Biochemist: The target is a restriction endonuclease type IV Mrr domain-containing protein from Campylobacterales, possibly just one domain of it: MKELTNYFMNKDIIFKQIDSITPKEIGSRKKIDIYHATSVKKEFYAIFIVDTKSRFLRKNADDLMILCETLSTHLDHNFKKKVLLISSPLCSKAKAYLKENKWSVYIDFM

The starting design is a 67-residue minibinder: NVNFAAIKSPEEALATLRRLIKTDPDLSEKSAMSDFKHVYKLAFEQGNEKVLDALQEVAQEWFERQQ

In silico complex, binder last:
Amino acid sequence: MKELTNYFMNKDIIFKQIDSITPKEIGSRKKIDIYHATSVKKEFYAIFIVDTKSRFLRKNADDLMILCETLSTHLDHNFKKKVLLISSPLCSKAKAYLKENKWSVYIDFM
Amino acid sequence: NVNFAAIKSPEEALATLRRLIKTDPDLSEKSAMSDFKHVYKLAFEQGNEKVLDALQEVAQEWFERQQ
Repeated sequence: MKELTNYFMNKDIIFKQIDSITPKEIGSRKKIDIYHATSVKKEFYAIFIVDTKSRFLRKNADDLMILCETLSTHLDHNFKKKVLLISSPLCSKAKAYLKENKWSVYIDFM
Repeated sequence: NVNFAAIKSPEEALATLRRLIKTDPDLSEKSAMSDFKHVYKLAFEQGNEKVLDALQEVAQEWFERQQ
């Protein structure tokens, strides 16, 4: 948690609240860390951390977007900001696809 | 504007930041961000967990200021 707070603060993003939620809690078997937060600017953030050995492909980006919608439904609000923090090998087309869909994708968290 | 660079005590810097967030109508978002980061850095470098935890409360106060 402190590492996440520090990471986002270095991007000039400060959260008044940040919580974790397990994939199981929202009906997912995905091996992914999930956080949701509210910034001091009153924006909702969905934050996903992926650190697997497998390459992250377009299919994985589709699954991630579905997971984010599931999270939104579970929490009963939308997310202004959607963030992927990833250390797995990342396909450039999957990255471009996420960015086209308004995701922020960062590879330097871990 | 208060010169946060001159404040070396994390506890003093926290108290000053908290006062500015609550009471200074002229504090810009840029200044608030810079000041918050300074307090955080002082506390983090010294392992001052109490000040780090208190900065969460300051973030809530900042949230409330943003109307």

How does it sit?

Structural biologist: It uses helices 3 and 4. On helix 3, Met33, Phe36, Lys37 and Tyr40 cover the target's Asn6, Met9, Asp12 and Ile14. Helix 4 lies across the target's Lys16, Val40 and Lys42. All structures and outcomes here are computed, and would take experiments to confirm.

Biochemist: What does the first trial, p.Tyr40Phe/p.Glu45Lys/p.Gln60Glu, do?

Structural biologist: It outperforms the start in silico and becomes the parent sequence, on which further replacements are made. Phe40 keeps tyrosine's contacts with target Asn6 and Met9 and adds Thr5. Where Gln60 grazes target Lys16, Glu60 forms a salt bridge and also meets target Val40. Position 45 has no lasting contact either way. Elsewhere, binder Glu64 gains a salt bridge to target Lys42, while binder Trp62 loses its packing. Charge pairing plausibly helps, but no replacement is isolated.

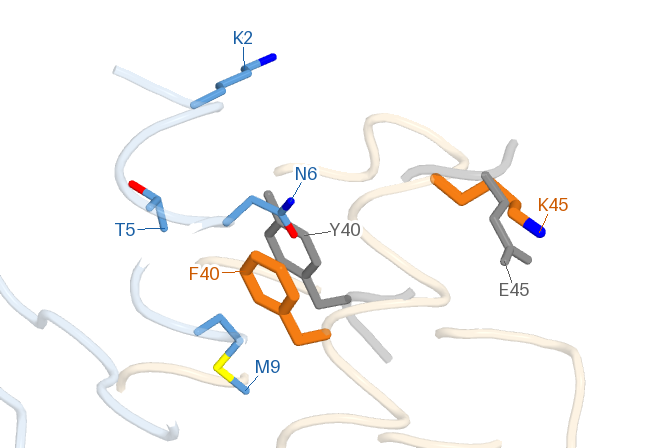
Replacements p.Tyr40Phe/p.Glu45Lys, with old side chains gray, new ones orange, and target Lys2, Thr5, Asn6 and Met9 blue. Throughout, dashed lines are the polar contacts of just the one model drawn; the description keeps to bonds found in a majority of the models.

Biochemist: How about p.Phe36His/p.Ala59Leu?

Structural biologist: Predicted binding is far weaker. In the parent sequence, Phe36 rests on target Ile14 and Ala59 on target Val40. The variant cannot be placed reliably, so I can only infer that a polar ring, extra bulk or both disturb this hydrophobic patch.

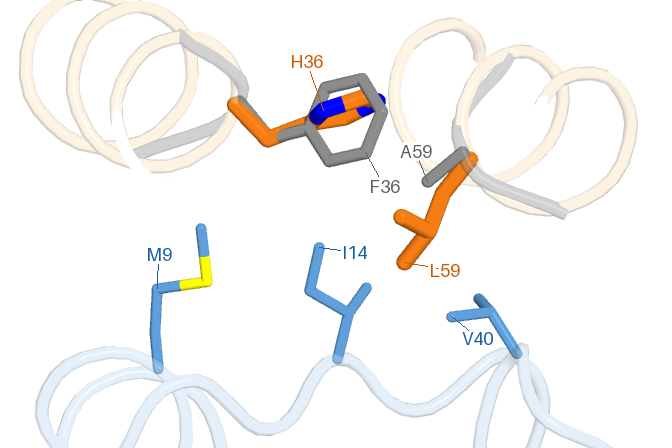
Replacements p.Phe36His/p.Ala59Leu, overlaid on the parent sequence's pose, with target Met9, Ile14 and Val40.

Biochemist: And p.Met33Glu/p.Lys41Ser, both on helix 3?

Structural biologist: That scores far below the parent sequence, with no trustworthy pose. Binder Met33 normally lies against target Asp12 and Ile14, and binder Lys41 hydrogen-bonds to target Asn10. Glutamate may be repelled by the aspartate, and serine may be too short for the hydrogen bond.

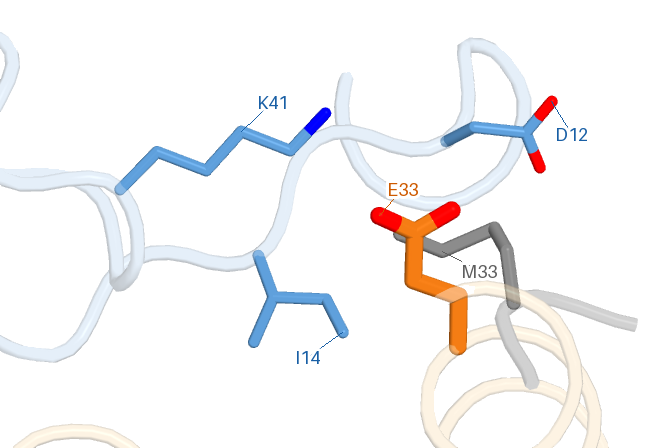
Replacement p.Met33Glu with target Asp12, Ile14 and Lys41.

Biochemist: What happens with p.Lys37Ile/p.Phe40Glu/p.Phe44Gln?

Structural biologist: It underperforms badly in silico, and its placement is uncertain. Isoleucine cannot reproduce Lys37's salt bridge to target Asp12, and the two rings covering target Lys2, Thr5, Asn6 and Met9 give way to polar groups. Any of these losses could matter.

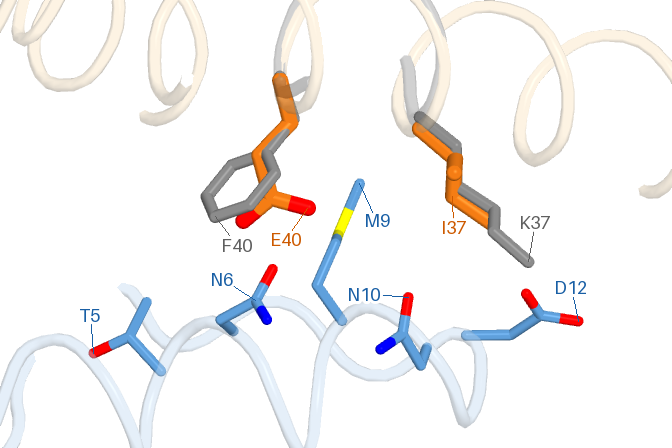
Replacements p.Lys37Ile/p.Phe40Glu, overlaid on the parent sequence's pose, with target Thr5, Asn6, Met9 and Asp12.

Biochemist: What about p.Asp53Thr/p.Glu64Asp, on helix 4?

Structural biologist: Predicted affinity is higher, and both replacements are carried forward. Position 53 makes no persistent contact before or after. Asp64 keeps the salt bridge to target Lys42 but lacks the longer glutamate's packing against it. These contacts don't explain the gain.

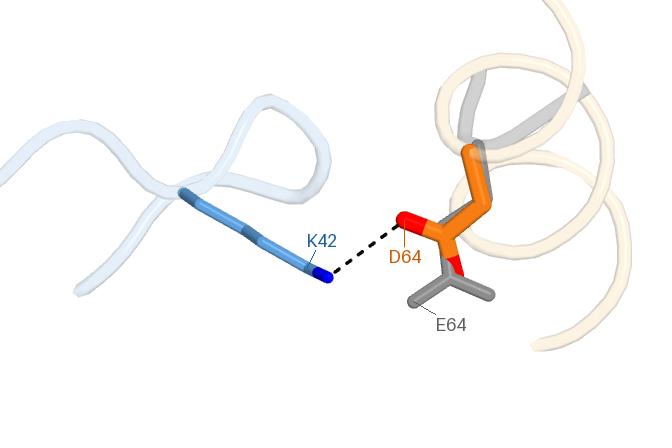
Replacement p.Glu64Asp with target Lys42.

Biochemist: And p.Gln56Val alone?

Structural biologist: It is superior by the score and joins the parent sequence. Glutamine's hydrogen bond to the backbone of target Phe15 gives way to valine packing against target Lys16. Lysine has a long hydrocarbon stem, which may suit a compact nonpolar neighbour.

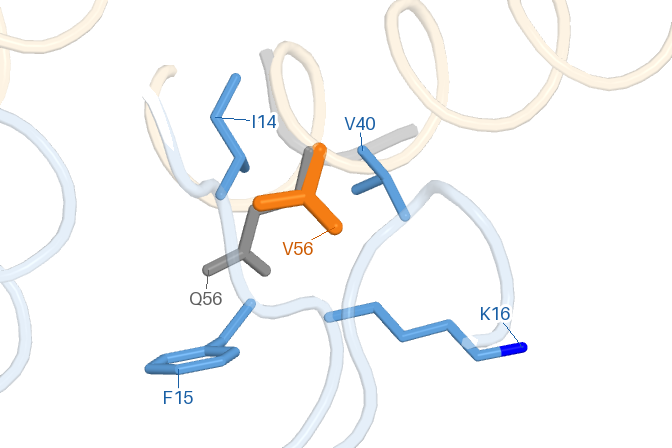
Replacement p.Gln56Val with target Ile14, Phe15, Lys16 and Val40.

Biochemist: How does p.Met33Arg/p.Phe44Gln/p.Phe63Glu fare?

Structural biologist: Predicted affinity is much lower. Arg33 stays against target Asp12, but loses methionine's contact with Ile14 and brings a positive charge near the target's Lys41. Gln44 only brushes target Asn6, where phenylalanine covers both Lys2 and Asn6. Glu63 still meets target Val40 and Lys41, though a carboxylate is probably a poor partner for valine. The three effects can't be separated.

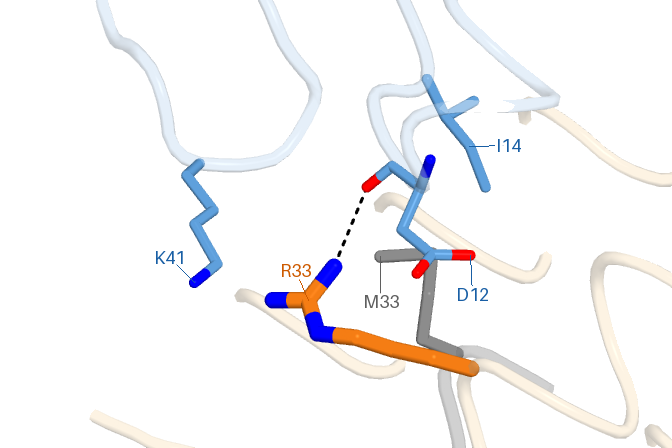
Replacement p.Met33Arg with target Asp12, Ile14 and Lys41.

Biochemist: What comes of p.Met33Glu/p.Phe44Asn/p.Ala59Arg/p.Asp64Phe?

Structural biologist: It is far inferior by the score, and no dependable arrangement emerges. Polar groups replace the nonpolar ones at binder positions 33 and 44, a long arginine replaces the alanine against target Val40, and Phe64 cannot form a salt bridge with target Lys42. Each is a plausible cost.

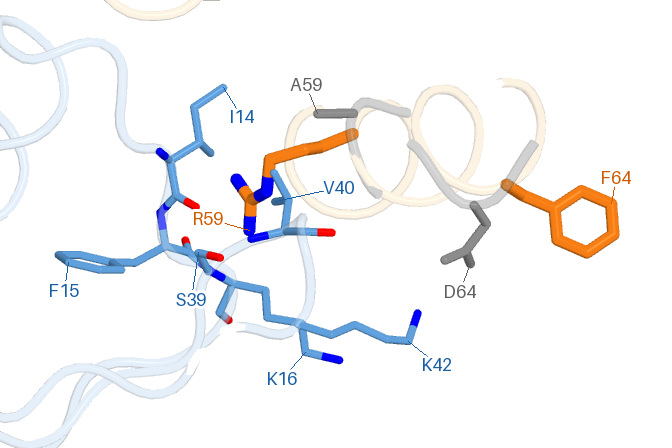
Replacements p.Ala59Arg/p.Asp64Phe, overlaid on the parent sequence's pose, with target Ile14, Lys16, Val40 and Lys42.

Biochemist: And the trial with p.Ala5Pro/p.Glu60Gln/p.Phe63Leu?

Structural biologist: It scores far below the parent sequence, and the new contacts are too uncertain to read. Gln60 lacks the charge that pairs with target Lys16, and leucine offers target Val40 and Lys41 less surface than Phe63. Binder Ala5 has no stable target contact, but proline could disturb helix 1.

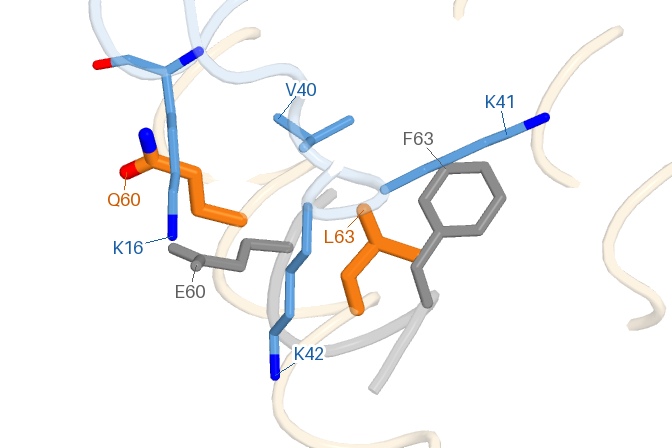
Replacements p.Glu60Gln/p.Phe63Leu with target Lys16, Val40, Lys41 and Lys42.

Biochemist: What does p.Phe40Leu do by itself?

Structural biologist: Predicted binding is weaker, so the parent sequence stands. Phenylalanine touches target Thr5 and Met9, whereas leucine touches Met9 and Ile14. Binder Lys37 and Lys41 gain some packing, but in this background that may not make up for leaving target Thr5 uncovered.

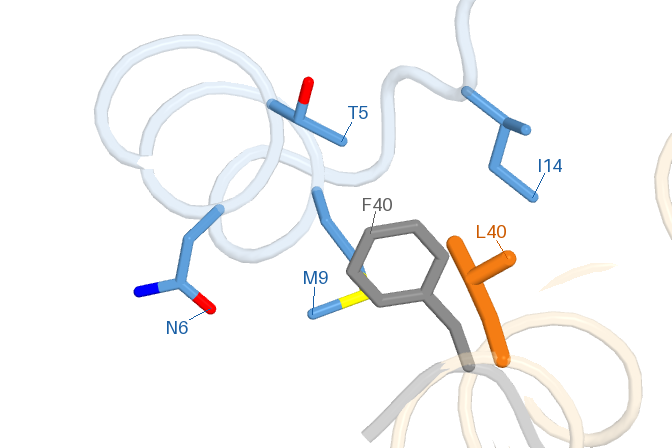
Replacement p.Phe40Leu with target Thr5, Asn6, Met9 and Ile14.

Biochemist: How about p.Lys41Thr/p.Phe44Leu/p.Phe63Glu?

Structural biologist: It underperforms by a wide margin in silico. Thr41 loses the hydrogen bond to target Asn10, and binder Asp64 loses its salt bridge to target Lys42. Leu44 and Glu63 keep the same neighbours as the rings they replace. The lost polar contacts may contribute, as may a charge beside target Val40.

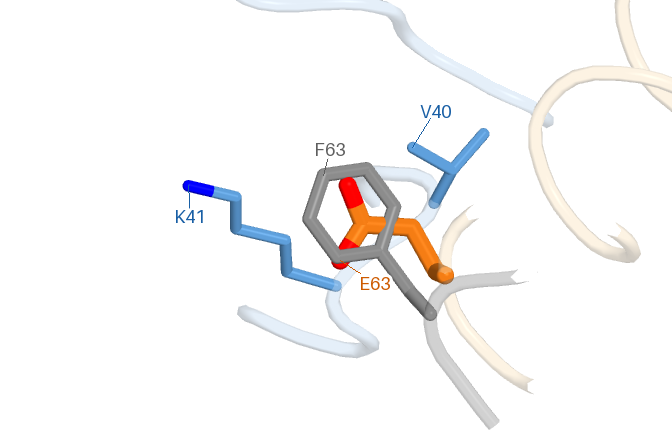
Replacement p.Phe63Glu with target Val40 and Lys41.

Biochemist: And p.Lys41Arg?

Structural biologist: Predicted affinity is essentially unchanged, and the parent sequence keeps lysine. Both side chains hydrogen-bond to target Asn10, suggesting that either long, positively charged donor serves.

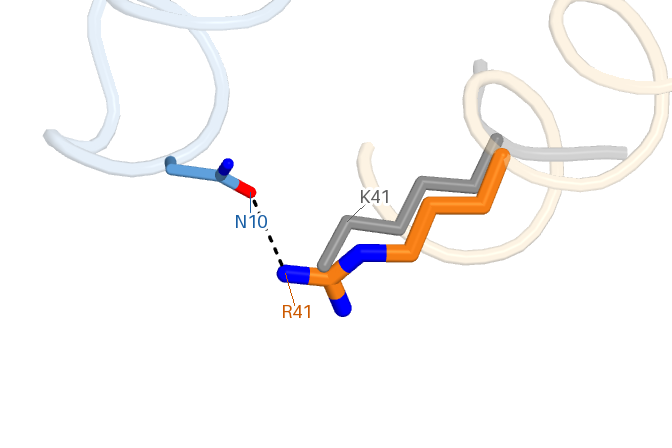
Replacement p.Lys41Arg with target Asn10.

Biochemist: Where does p.Phe36Val/p.Phe40Leu/p.Glu60Gln/p.Phe63Leu land?

Structural biologist: It scores far below the parent sequence and has no convincing docked position. The rings facing target Ile14, Met9 and Val40 all become smaller side chains, and the charge opposite target Lys16 disappears. The interface probably loses too much at once.

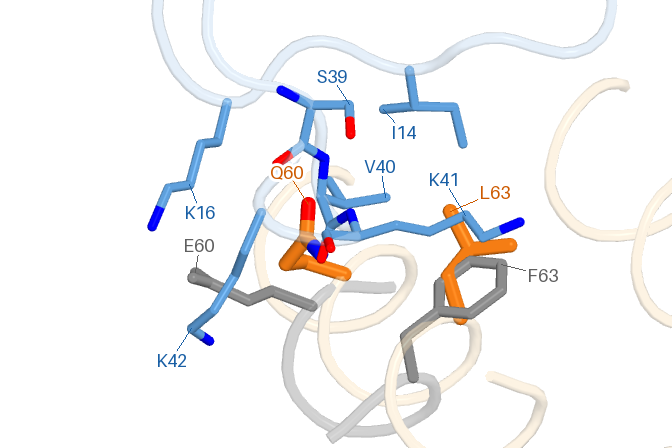
Replacements p.Glu60Gln/p.Phe63Leu, overlaid on the parent sequence's pose, with target Lys16, Val40, Lys41 and Lys42.

Biochemist: What about p.Ala59Val?

Structural biologist: Predicted binding is much weaker. Alanine sits against target Val40, and valine reaches Ile14 as well. An extra contact need not mean a better fit: the branched side chain may crowd a tight space, and it also suits a helix less well than alanine.

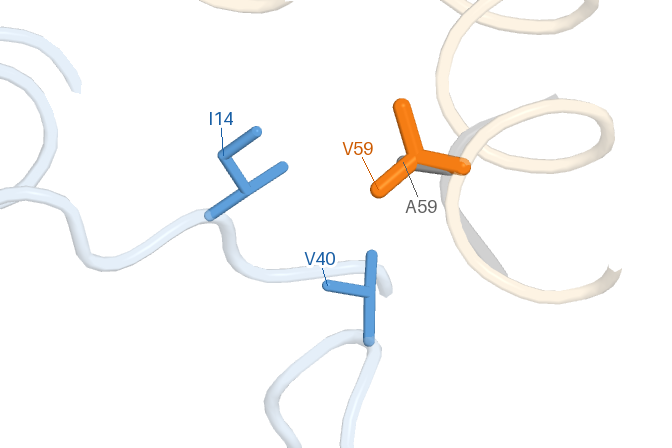
Replacement p.Ala59Val with target Ile14 and Val40.

Biochemist: And p.Phe44Gln on its own?

Structural biologist: It is inferior by the score and is not kept. The ring lies against target Lys2 and Asn6, while glutamine hardly reaches either. That suggests nonpolar packing matters here, even against polar residues.

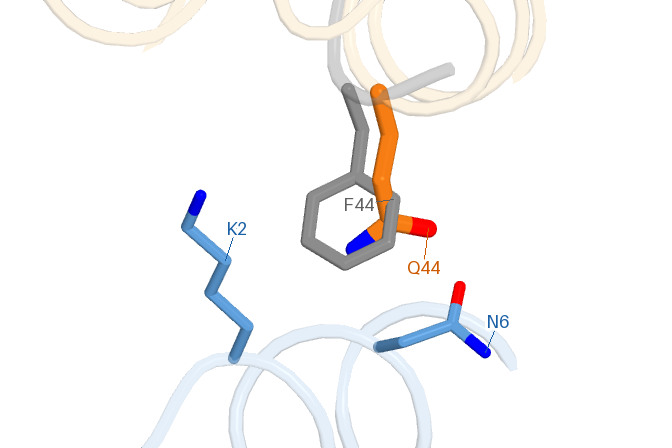
Replacement p.Phe44Gln with target Lys2 and Asn6.

Biochemist: How does p.Phe40Leu/p.Lys41Arg/p.Phe44Met/p.Phe63Tyr do?

Structural biologist: It outperforms the parent sequence in silico, and all four replacements are kept. Leu40 again trades target Thr5 for Ile14, but Met44 now covers Thr5 along with Lys2 and Asn6. Arg41 keeps the hydrogen bond to target Asn10 and adds packing on Met9. Tyr63 retains the ring's contacts with target Val40 and Lys41, and binder Glu60 shifts from target Val40 to Lys42. Alone, Leu40 scores lower and Arg41 is neutral, so context seems to matter. Met44 may fill the space leucine leaves, though no trial isolates it or Tyr63.

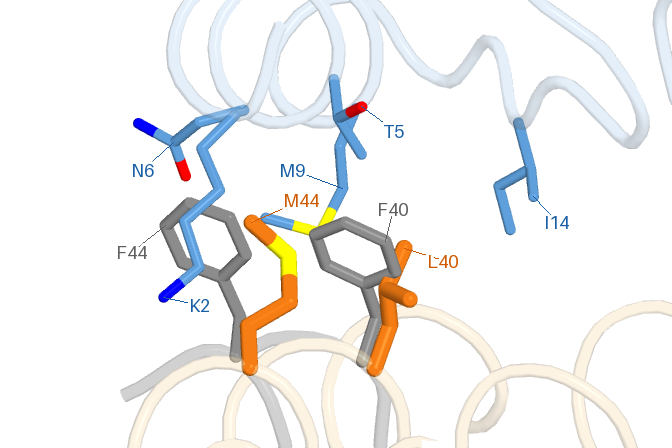
Replacements p.Phe40Leu/p.Phe44Met with target Lys2, Thr5, Asn6, Met9 and Ile14.

Biochemist: Which design is best overall?

Structural biologist: That one, which scores far above the start and has a confidently predicted interface. Relative to the start it carries p.Tyr40Leu/p.Lys41Arg/p.Phe44Met/p.Glu45Lys/p.Asp53Thr/p.Gln56Val/p.Gln60Glu/p.Phe63Tyr/p.Glu64Asp.

Its sequence is: NVNFAAIKSPEEALATLRRLIKTDPDLSEKSAMSDFKHVLRLAMKQGNEKVLTALVEVAEEWYDRQQ

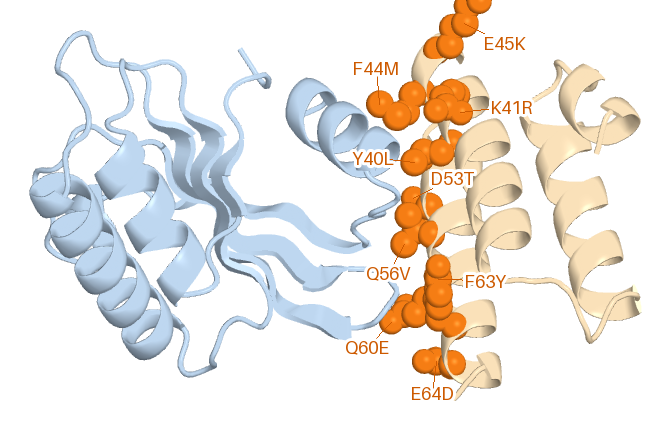
The final complex, with the target pale blue, the binder pale orange, and side chains that differ from the start as orange spheres.

Biochemist: So what does this target want from a binder?

Structural biologist: The predictions favor nonpolar packing bordered by complementary charges. On helix 3, that means Met33 and Phe36 over target Ile14, and hydrophobic residues at 40 and 44 that together cover target Lys2, Thr5, Asn6 and Met9. Binder Lys37 pairs with target Asp12, and lysine or arginine at 41 reaches target Asn10.

On helix 4, they favor valine at 56 against target Lys16, with a small alanine at 59 and an aromatic ring at 63 against target Val40. Acidic residues at 60 and 64 pair with target Lys16 and Lys42, and binder Glu29, on helix 3, pairs with target Lys41.

Single replacements argue against valine at 59, glutamine at 44, and leucine at 40 without accompanying changes. Combined replacements argue, less directly, against a charge at 33, losing the ring at 36 or 63, and removing the acid at 60 or 64.